# Computational notebook: a minibinder against a TrpR-like protein

The target is the TrpR-like protein YerC/YecD from Alphaproteobacteria.

Target sequence: MGYEYATNRIRNLCDTLSCIDDAEEVNSFLIDLCTPAELRALSERWQMARLLDSGGLSYRGIRAVTGVSTTTIGRVARFLKDESYQGYRRVLDHLKTHTTGH

Starting binder, the first reference: SNLENLSKEDRDTLYDMKYALKFLIEYLEENESVKEIKEELAEDVKEIVKKGGDLEVVKKMKEGFLILVNGNDREEALKIFKENLKDVKKLLQ

The two are predicted to dock like this:
């Protein structure tokens, strides 16, 4: 019972986020939705995904520049490269197409 | 097929190992001090050992880490970590 309810809640959140096309509105929503620690953690993971994708820094280099833990870097690398969801990959590829294609 | 037979906890442990070993190897090859490697990675190694201490690949990682931090034998530790990474990758395919 709780599993099915949680799935619907996640879907509703995703639907809501997909309807917002203004970065300032997304920012306001995320501030209200997240604790400051949660929002910081989310932004760190996204930064990690972008840095790992760029290929310009070693793991040690990323650690030195960002101060983010080796655990976080490793977990983001796993999701970027190994896991089936490929959410980071899909967004990164989308951004390259829309930025580069102009 | 090995990935299909692994428990969820073992799979998670093996991925944590994969990336911790990549860090250990990189730090050693870039001539980072044993003190700095310990400060950066000891907690990662400790957590992996706690989660998967029964796995042979985890015992090998622990052995390599102790050789590094207690024995100060960087060359032997590096050799062990590289072989350990190969073993872990094989299990994950």
């Amino acid at each position: 019972m709780g599993y099915e309810y949680a799935t619907n809640r996640i879907r509703n959140l995703c639907d809501t986020l997909s309807c917002i096309d203004d970065a300032e509105e997304v920012n306001s929503f995320l501030i209200d939705l997240c604790t400051p620690a949660e929002l910081r953690a989310l932004s760190e993971r996204w930064q990690m995904a972008r840095l790992l994708d760029s290929g310009g820094l070693s793991y040690r280099g990323i650690r030195a520049v960002t101060g983010v833990s080796t655990t976080t870097i490793g977990r983001v690398a796993r999701f970027l490269k190994d896991e089936s969801y490929q959410g980071y990959r899909r967004v990164l590829d989308h951004l390259k197409t829309h930025t580069t294609g102009h | 097929s090995n990935l299909e037979n692994l428990s969820k906890e073992d799979r998670d442990t093996l991925y944590d190992m994969k990336y911790a070993l990549k860090f250990l190897i990189e730090y050693l090859e870039e001539n980072e001090s044993v003190k700095e490697i310990k400060e950066e990675l000891a907690e990662d190694v400790k957590e992996i050992v706690k989660k998967g201490g029964d796995l042979e690949v985890v015992k090998k990682m622990k052995e390599g880490f102790l050789i590094l931090v207690n024995g100060n034998d960087r060359e032997e530790a590096l050799k062990i970590f590289k072989e350990n990474l190969k073993d872990v990758k094989k299990l994950l395919q």

Every structure and every binding call below is computed from a modelled interface; none was measured.

## Y15F, E40D, D44S

Binding was evaluated for Y15F, E40D and D44S together, which were predicted to help binding. Residue 15 sits on the binder's first helix, and its ring lay against the target's Arg78 and Asp82 both before and after the hydroxyl was removed. On the second helix, Glu40 had a salt bridge with the target's Arg63. Asp40 kept it, packed against the same arginine and added a backbone hydrogen bond to the target's Thr70. Ser44 kept a hydrogen bond to the target's Thr71 but lost Asp44's bond to Thr70. The variant does not show which substitution mattered. All three entered the reference.

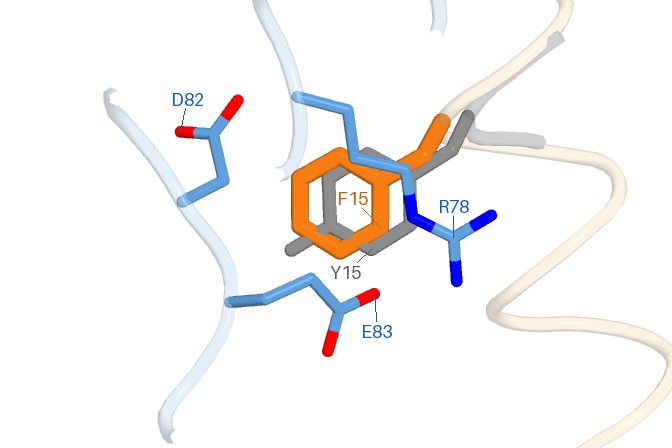
Close-up of Y15F, with the old side chain in gray, the new one in orange and the target's Arg78, Asp82 and Glu83 in blue. In every panel, a dashed line is a polar contact in that particular model; some don't hold up in repeat predictions, and the text doesn't count them.

## D40E

The D40E mutation was predicted to compromise affinity for the target. It restored the longer acid at position 40 and changed nothing else. Glu40 still formed the salt bridge with the target's Arg63 and the backbone hydrogen bond to Thr70, but no longer packed against Arg63. The likely reason is size: the charge is the same, and the shorter side chain seems to fit more closely here. This variant isolates the position, so E40D probably contributed to the earlier gain. The reference kept Asp40.

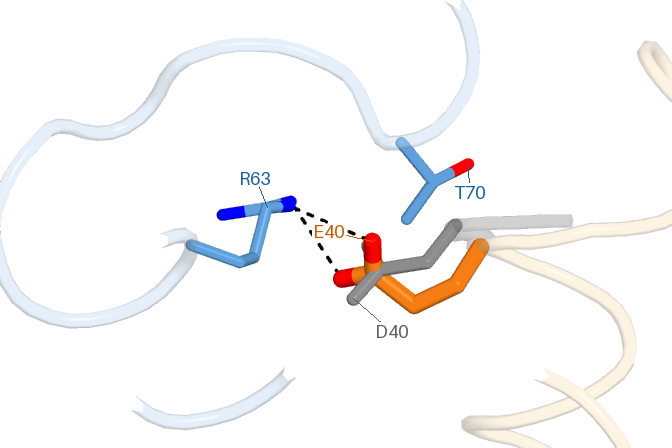
Close-up of D40E beside the target's Arg63 and Thr70.

## Y19E, E26P, E30W

Entry — Y19E, E26P and E30W, binder against the target: a large predicted regression from the reference. All three positions lie on the first helix. Tyr19 had packed on the target's Tyr59, Gly74, Ala77 and Arg78 and hydrogen-bonded to Asp82. Glu26 had touched Ser58 and Tyr59, its side chain bonding to the backbone of Tyr59 and Arg60, and Glu30 had a salt bridge with Arg60. The model gave no trustworthy placement for the variant, so its new contacts are unknown. Proline tends to disrupt helices, which may have contributed, but the three effects cannot be separated. The reference stood.

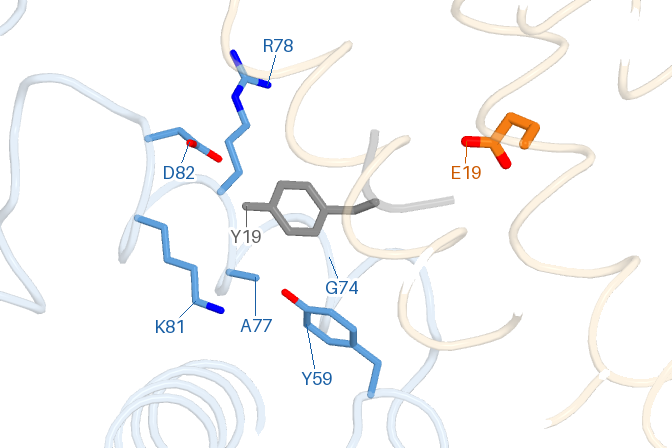
Close-up of Y19E, laid onto the earlier design's pose, with the target's Tyr59, Gly74, Ala77, Arg78, Lys81 and Asp82.

## F15E

Binding was evaluated for F15E, which was predicted to hurt binding badly. This was a single substitution, so the whole loss belongs to position 15. Phe15 had packed on the target's Arg78 and Asp82; with Glu15, the complex could no longer be placed with confidence. A plausible reason is the exchange of a nonpolar ring for a charged, flexible chain, which gives up the aromatic packing surface. The reference kept Phe15.

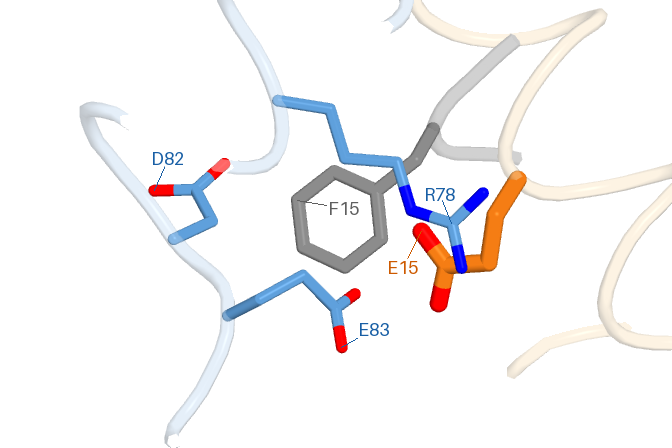
Close-up of F15E beside the target's Arg78, Asp82 and Glu83.

## Y19F, F23M, D40E

The Y19F, F23M and D40E mutations, made together, were predicted to compromise affinity severely. Tyr19 had combined packing with a hydrogen bond to the target's Asp82, and phenylalanine has no hydroxyl with which to make that bond. Phe23, one helical turn further on, had packed on the target's Tyr59, Thr70 and Ile73. D40E alone had cost less than this, so the changes at 19 and 23, singly or jointly, probably account for much of the fall. No reliable pose emerged to show how, and the reference was unchanged.

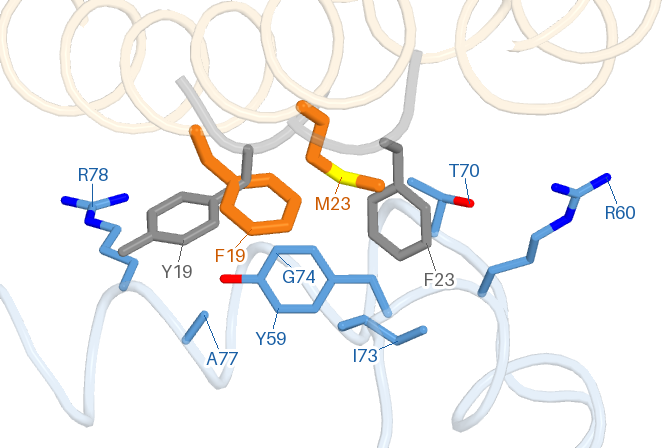
Close-up of Y19F and F23M beside the target's Tyr59, Arg60, Thr70, Ile73, Gly74, Ala77 and Arg78.

## Y19Q, E26V, D40E

Entry — Y19Q, E26V and D40E, binder against the target: a large predicted regression from the reference. Glutamine is polar but lacks the ring that Tyr19 had laid across the target's Tyr59, Gly74, Ala77 and Arg78. Valine cannot make the side-chain hydrogen bonds that Glu26 had formed with the backbone of the target's Tyr59 and Arg60. Either loss could matter, and D40E was already unfavorable by itself. The modelled complex was too uncertain to divide the blame. Nothing was carried forward.

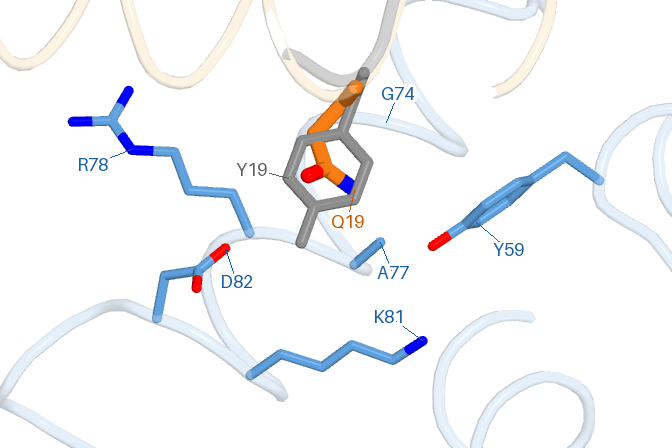
Close-up of Y19Q, laid onto the earlier design's pose, with the target's Tyr59, Gly74, Ala77, Arg78, Lys81 and Asp82.

## E26R, Y27T, E32K

Binding was evaluated for E26R, Y27T and E32K together, which were predicted to hurt binding badly. In the reference, all three binder residues met the target's Arg60: Glu26 through a hydrogen bond to its backbone, Tyr27 by packing, and Glu32, in the loop after the first helix, through packing and a salt bridge. Two substitutions replaced acids with bases, so repulsion from Arg60 is a reasonable inference. The model could not settle the binder's position, and the individual shares remain unknown. The reference stayed as it was.

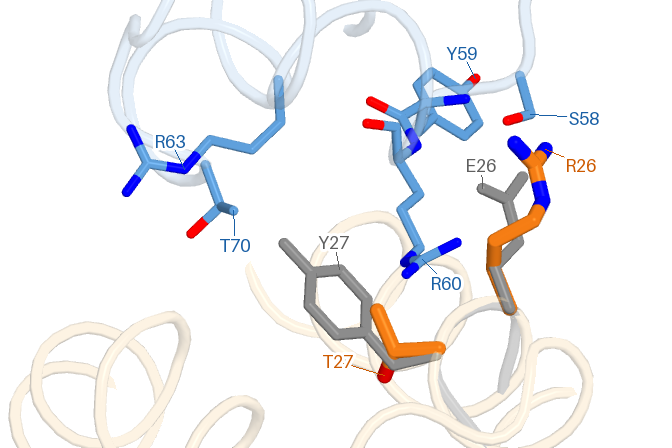
Close-up of E26R and Y27T, laid onto the earlier design's pose, with the target's Ser58, Tyr59, Arg60, Arg63 and Thr70.

## D16Y, F23L, E32D

The D16Y, F23L and E32D mutations, made together, were predicted to compromise affinity severely. Asp16, on the first helix, had formed a salt bridge with the target's Arg75, which an uncharged tyrosine cannot replace. F23L swapped the ring against the target's Tyr59, Thr70 and Ile73 for a smaller aliphatic group, while E32D kept the negative charge near Arg60. Loss of the charge at 16 may have contributed, but no dependable pose was obtained and no single change can be blamed. The reference was retained.

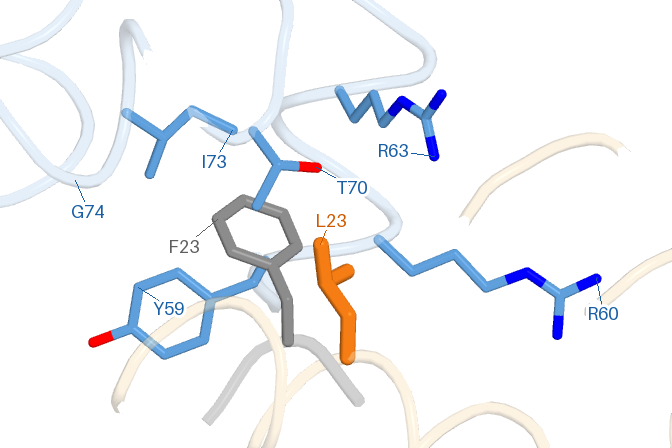
Close-up of F23L beside the target's Tyr59, Arg60, Arg63, Thr70, Ile73 and Gly74.

## F23Q

Entry — F23Q, binder against the target: a predicted improvement on the reference. Phe23 had packed on the target's Tyr59, Thr70 and Ile73. Gln23 kept the first two contacts, gave up Ile73, and used its side chain to hydrogen-bond to the backbone of Thr70. That polar contact, unavailable to phenylalanine, is the likeliest reason for the gain. Neighbors shifted too: the binder's Tyr19 left Tyr59 but packed on Asp82, and Glu36 gained a salt bridge with Arg60. As a lone substitution, F23Q earns the credit, and Gln23 joined the reference.

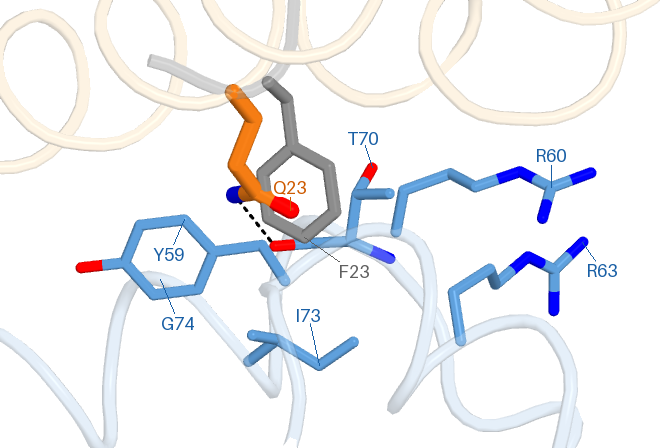
Close-up of F23Q beside the target's Tyr59, Arg60, Arg63, Thr70, Ile73 and Gly74.

## L41F

Binding was evaluated for L41F, which was predicted neither to help nor to hurt binding. Residue 41, on the binder's second helix, packed on the target's Thr70 as leucine and did so again as phenylalanine. Both side chains are nonpolar, which probably explains the tolerance. Nearby, Arg60 exchanged its salt bridge with the binder's Glu36 for one with Glu30. The reference kept Leu41.

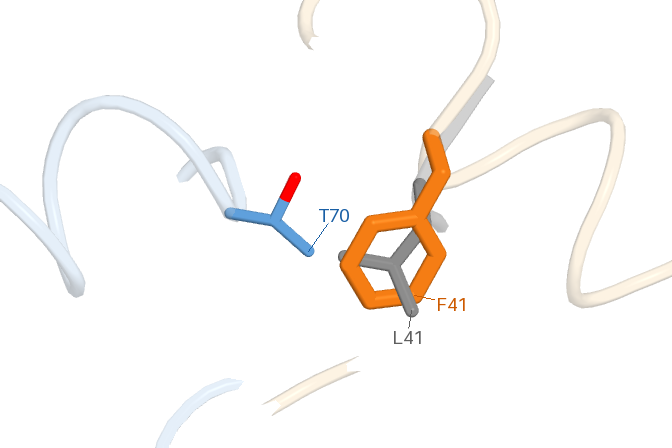
Close-up of L41F beside the target's Thr70.

## Y19W, Q23L, E26Y

The Y19W, Q23L and E26Y mutations, made together, were predicted to compromise affinity severely. Tryptophan keeps an aromatic surface at 19 but is bulkier than the tyrosine that had packed on the target's Gly74, Ala77, Arg78 and Asp82. Leucine cannot reproduce Gln23's hydrogen bond to the backbone of Thr70, and E26Y removed the acid that had bonded to the backbone of Tyr59 and Arg60. Lost polar contacts are a likely part of the cause, though the model offered no firm pose. The reference did not change.

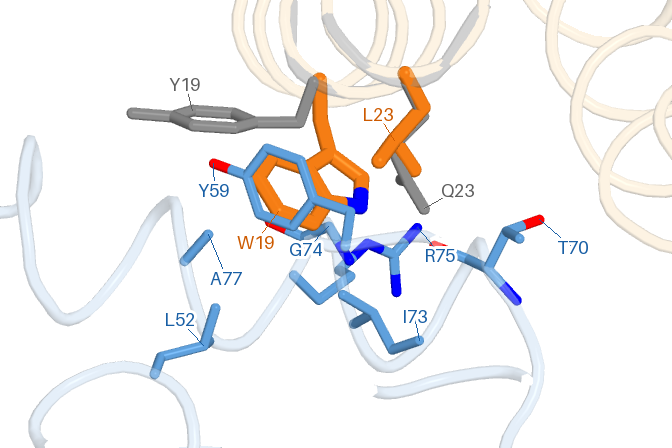
Close-up of Y19W and Q23L, laid onto the earlier design's pose, with the target's Leu52, Tyr59, Thr70, Ile73, Gly74, Arg75 and Ala77.

## K8Y, D40H, L41F

Entry — K8Y, D40H and L41F, binder against the target: no predicted change from the reference. Residue 8 had no steady target contact before or after. His40 exchanged Asp40's salt bridge with the target's Arg63 for a hydrogen bond, while keeping the packing there and the backbone bond to Thr70. Phe41 again packed on Thr70. The retained contacts may explain the even result, although offsetting effects are possible. None of the three was carried forward.

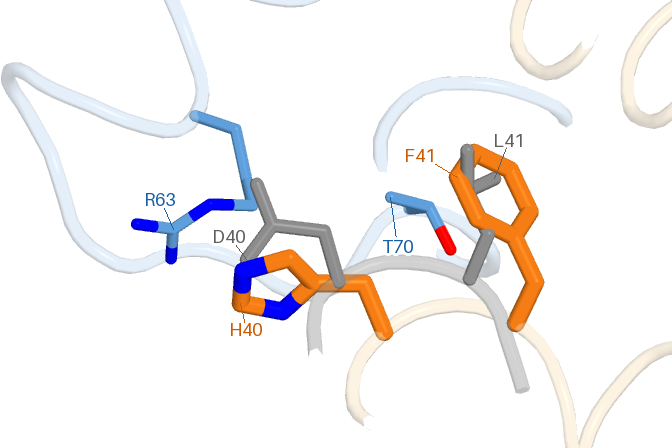
Close-up of D40H and L41F beside the target's Arg63 and Thr70.

## Q23F, E26L, D40S

Binding was evaluated for Q23F, E26L and D40S together, which were predicted to hurt binding badly. Q23F alone would have recreated the previous reference, which was weaker by prediction but had a clear pose. The far larger fall therefore points to E26L, D40S or their combination with Phe23. Leucine and serine both lack the negative charge that Glu26 and Asp40 had presented near the target's Arg60 and Arg63. No trustworthy arrangement was found for the variant, and the reference remained.

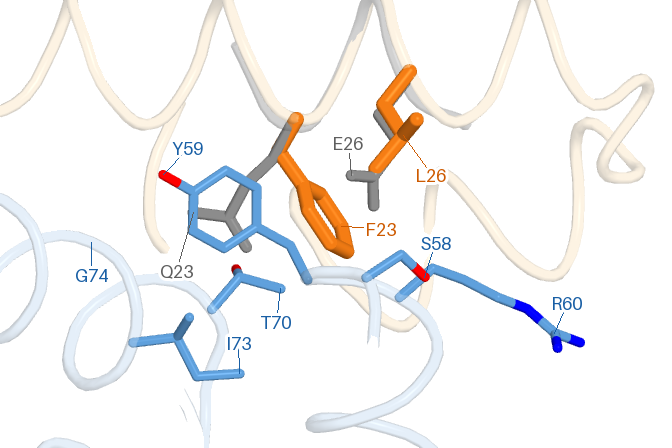
Close-up of Q23F and E26L, laid onto the earlier design's pose, with the target's Ser58, Tyr59, Arg60, Thr70, Ile73 and Gly74.

## F15K, Y27Q, L41R

The F15K, Y27Q and L41R mutations, made together, were predicted to compromise affinity severely. Each replaced a side chain that had packed on the target: Phe15 on Arg78 and Asp82, Tyr27 on Arg60, and Leu41 on Thr70. The substitutes are all polar or charged, so a loss of nonpolar surface is the simplest inference. It also agrees with the collapse seen for F15E alone. The pose was again unresolved, leaving the contributions of 27 and 41 open. The reference was kept.

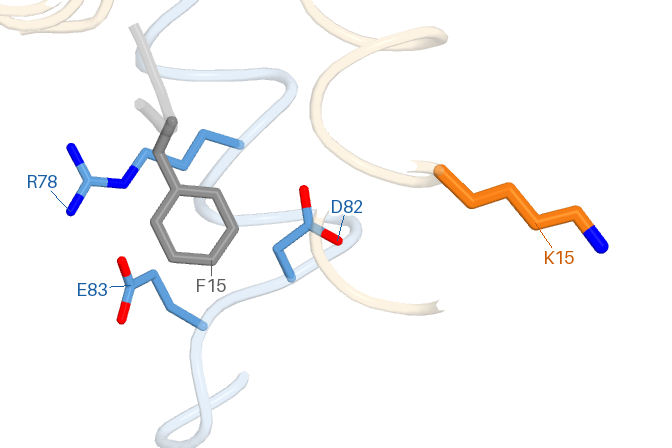
Close-up of F15K, laid onto the earlier design's pose, with the target's Arg78, Asp82 and Glu83.

## K22I, E32A, L41F

Entry — K22I, E32A and L41F, binder against the target: a predicted improvement on the reference. Lys22, on the first helix, had made only marginal contact with the target's Tyr59; Ile22 packed on it. Ala32 still touched Arg60 but lost Glu32's salt bridge, while the binder's Glu30 gained one with Arg60 and a hydrogen bond to Ser58. Phe41 stayed against Thr70. L41F had been neutral alone, so the gain more likely involves K22I, E32A or the combination; a nonpolar side chain facing Tyr59 is one plausible reason. All three entered the reference.

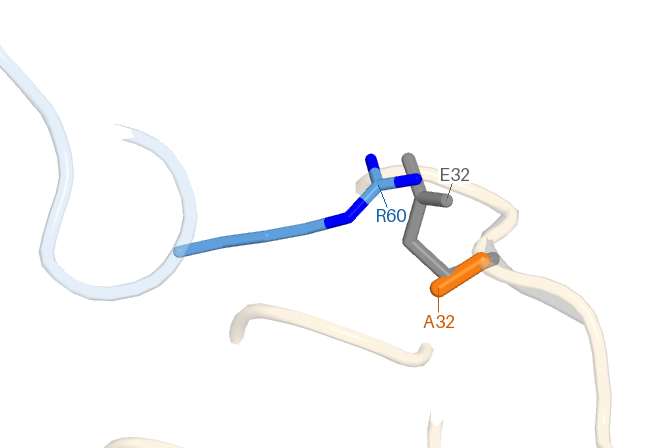
Close-up of E32A beside the target's Arg60.

## E39K, K50R, K86E

Binding was evaluated for E39K, K50R and K86E together, which were predicted neither to help nor to hurt binding. Glu39, on the second helix, had no steady target contact, and Lys39 came near the target's Arg63, a pairing of like charges. Residues 50 and 86 made no steady contact in either form. Their distance from the interface probably explains most of the indifference. The reference was left alone.

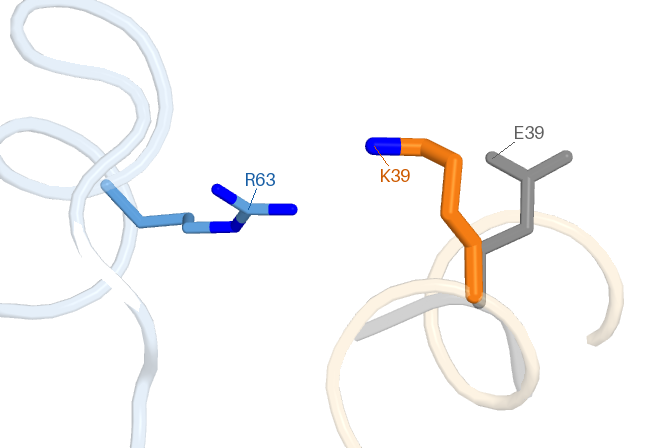
Close-up of E39K beside the target's Arg63.

## G71D

The G71D mutation was predicted to spare affinity for the target. Residue 71 is on the binder's third helix and had no steady target contact as glycine or as aspartate. With nothing on the target to meet, the added charge had little evident means of changing the interface. The reference kept Gly71.

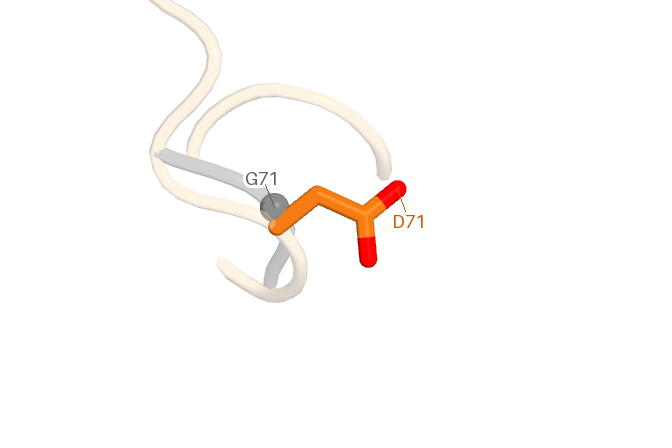
Close-up of G71D, with no target residue close enough to be drawn.

## E26K, E30F, K51A

Entry — E26K, E30F and K51A, binder against the target: a large predicted regression from the reference. Glu26 had bonded to the backbone of the target's Tyr59 and Arg60, and Glu30 had reached Ser58 and Arg60. Lysine reversed the charge at 26, and phenylalanine removed it at 30, so weaker pairing with Arg60 is the likely problem. K51A removed a like charge near the target's Arg75, which seems a less probable cause. The model reached no confident placement, and the reference held.

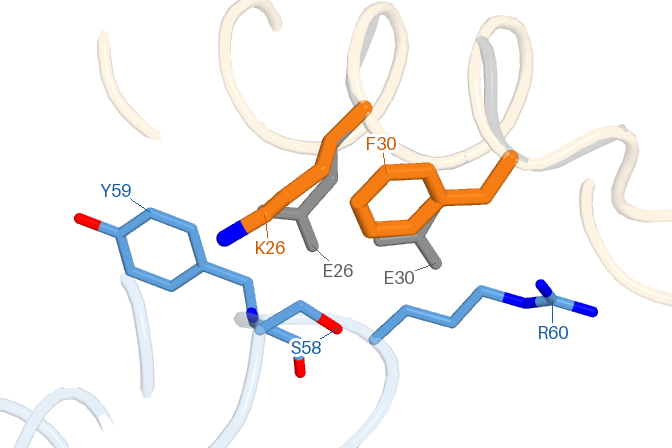
Close-up of E26K and E30F, laid onto the earlier design's pose, with the target's Ser58, Tyr59 and Arg60.

## The best design

The best design overall is the K22I, E32A, L41F variant, which also carries Y15F, E40D, D44S and F23Q. It is predicted to bind far better than the starting binder.

Best binder sequence: SNLENLSKEDRDTLFDMKYALIQLIEYLEENASVKEIKEDFAESVKEIVKKGGDLEVVKKMKEGFLILVNGNDREEALKIFKENLKDVKKLLQ

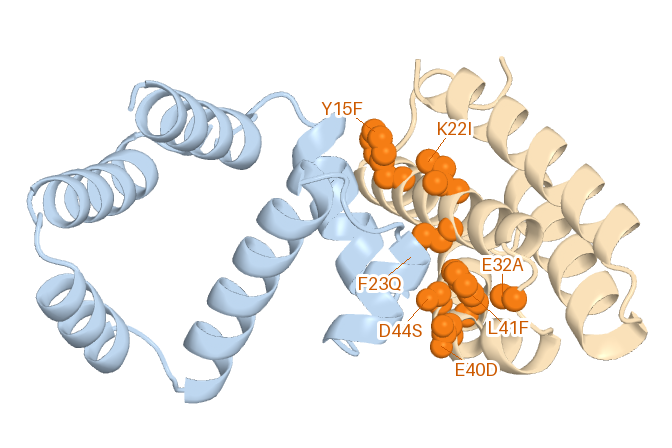
The whole final complex, with the target in pale blue, the binder in pale orange and the side chains that differ from the start as orange spheres.

## What this target wants from a binder

The predictions favor a first helix that alternates packing with well-placed acids. Position 15 wants an aromatic ring against the target's Arg78 and Asp82: glutamate failed there alone, and lysine failed in company. Position 19 appears to want tyrosine, which both packs and bonds to Asp82; Phe, Trp, Gln and Glu all accompanied large losses, though never alone. Position 23 favors glutamine over phenylalanine, a comparison made cleanly, with its bond to the backbone of Thr70 as the likely reason.

Acids suit the surface around the target's arginines. Asp16 pairs with Arg75, while Glu26 and Glu30 serve the Ser58 to Arg60 stretch. Every replacement tried at 26 or 30 came with a collapse, but always alongside other changes, so their individual importance is probable rather than shown. Position 32 is less strict, since alanine appeared in the best design.

On the second helix, position 40 favors aspartate over glutamate near Arg63, and histidine was tolerated in company. Position 41 accepts leucine or phenylalanine against Thr70. Isoleucine at 22 is promising against Tyr59, but was never tested alone.

The predictions advise against placing bases near Arg60, giving up the ring at 15, or disturbing 19 and 26 without testing each change singly. Positions without steady target contact, such as 71, offer little leverage on binding.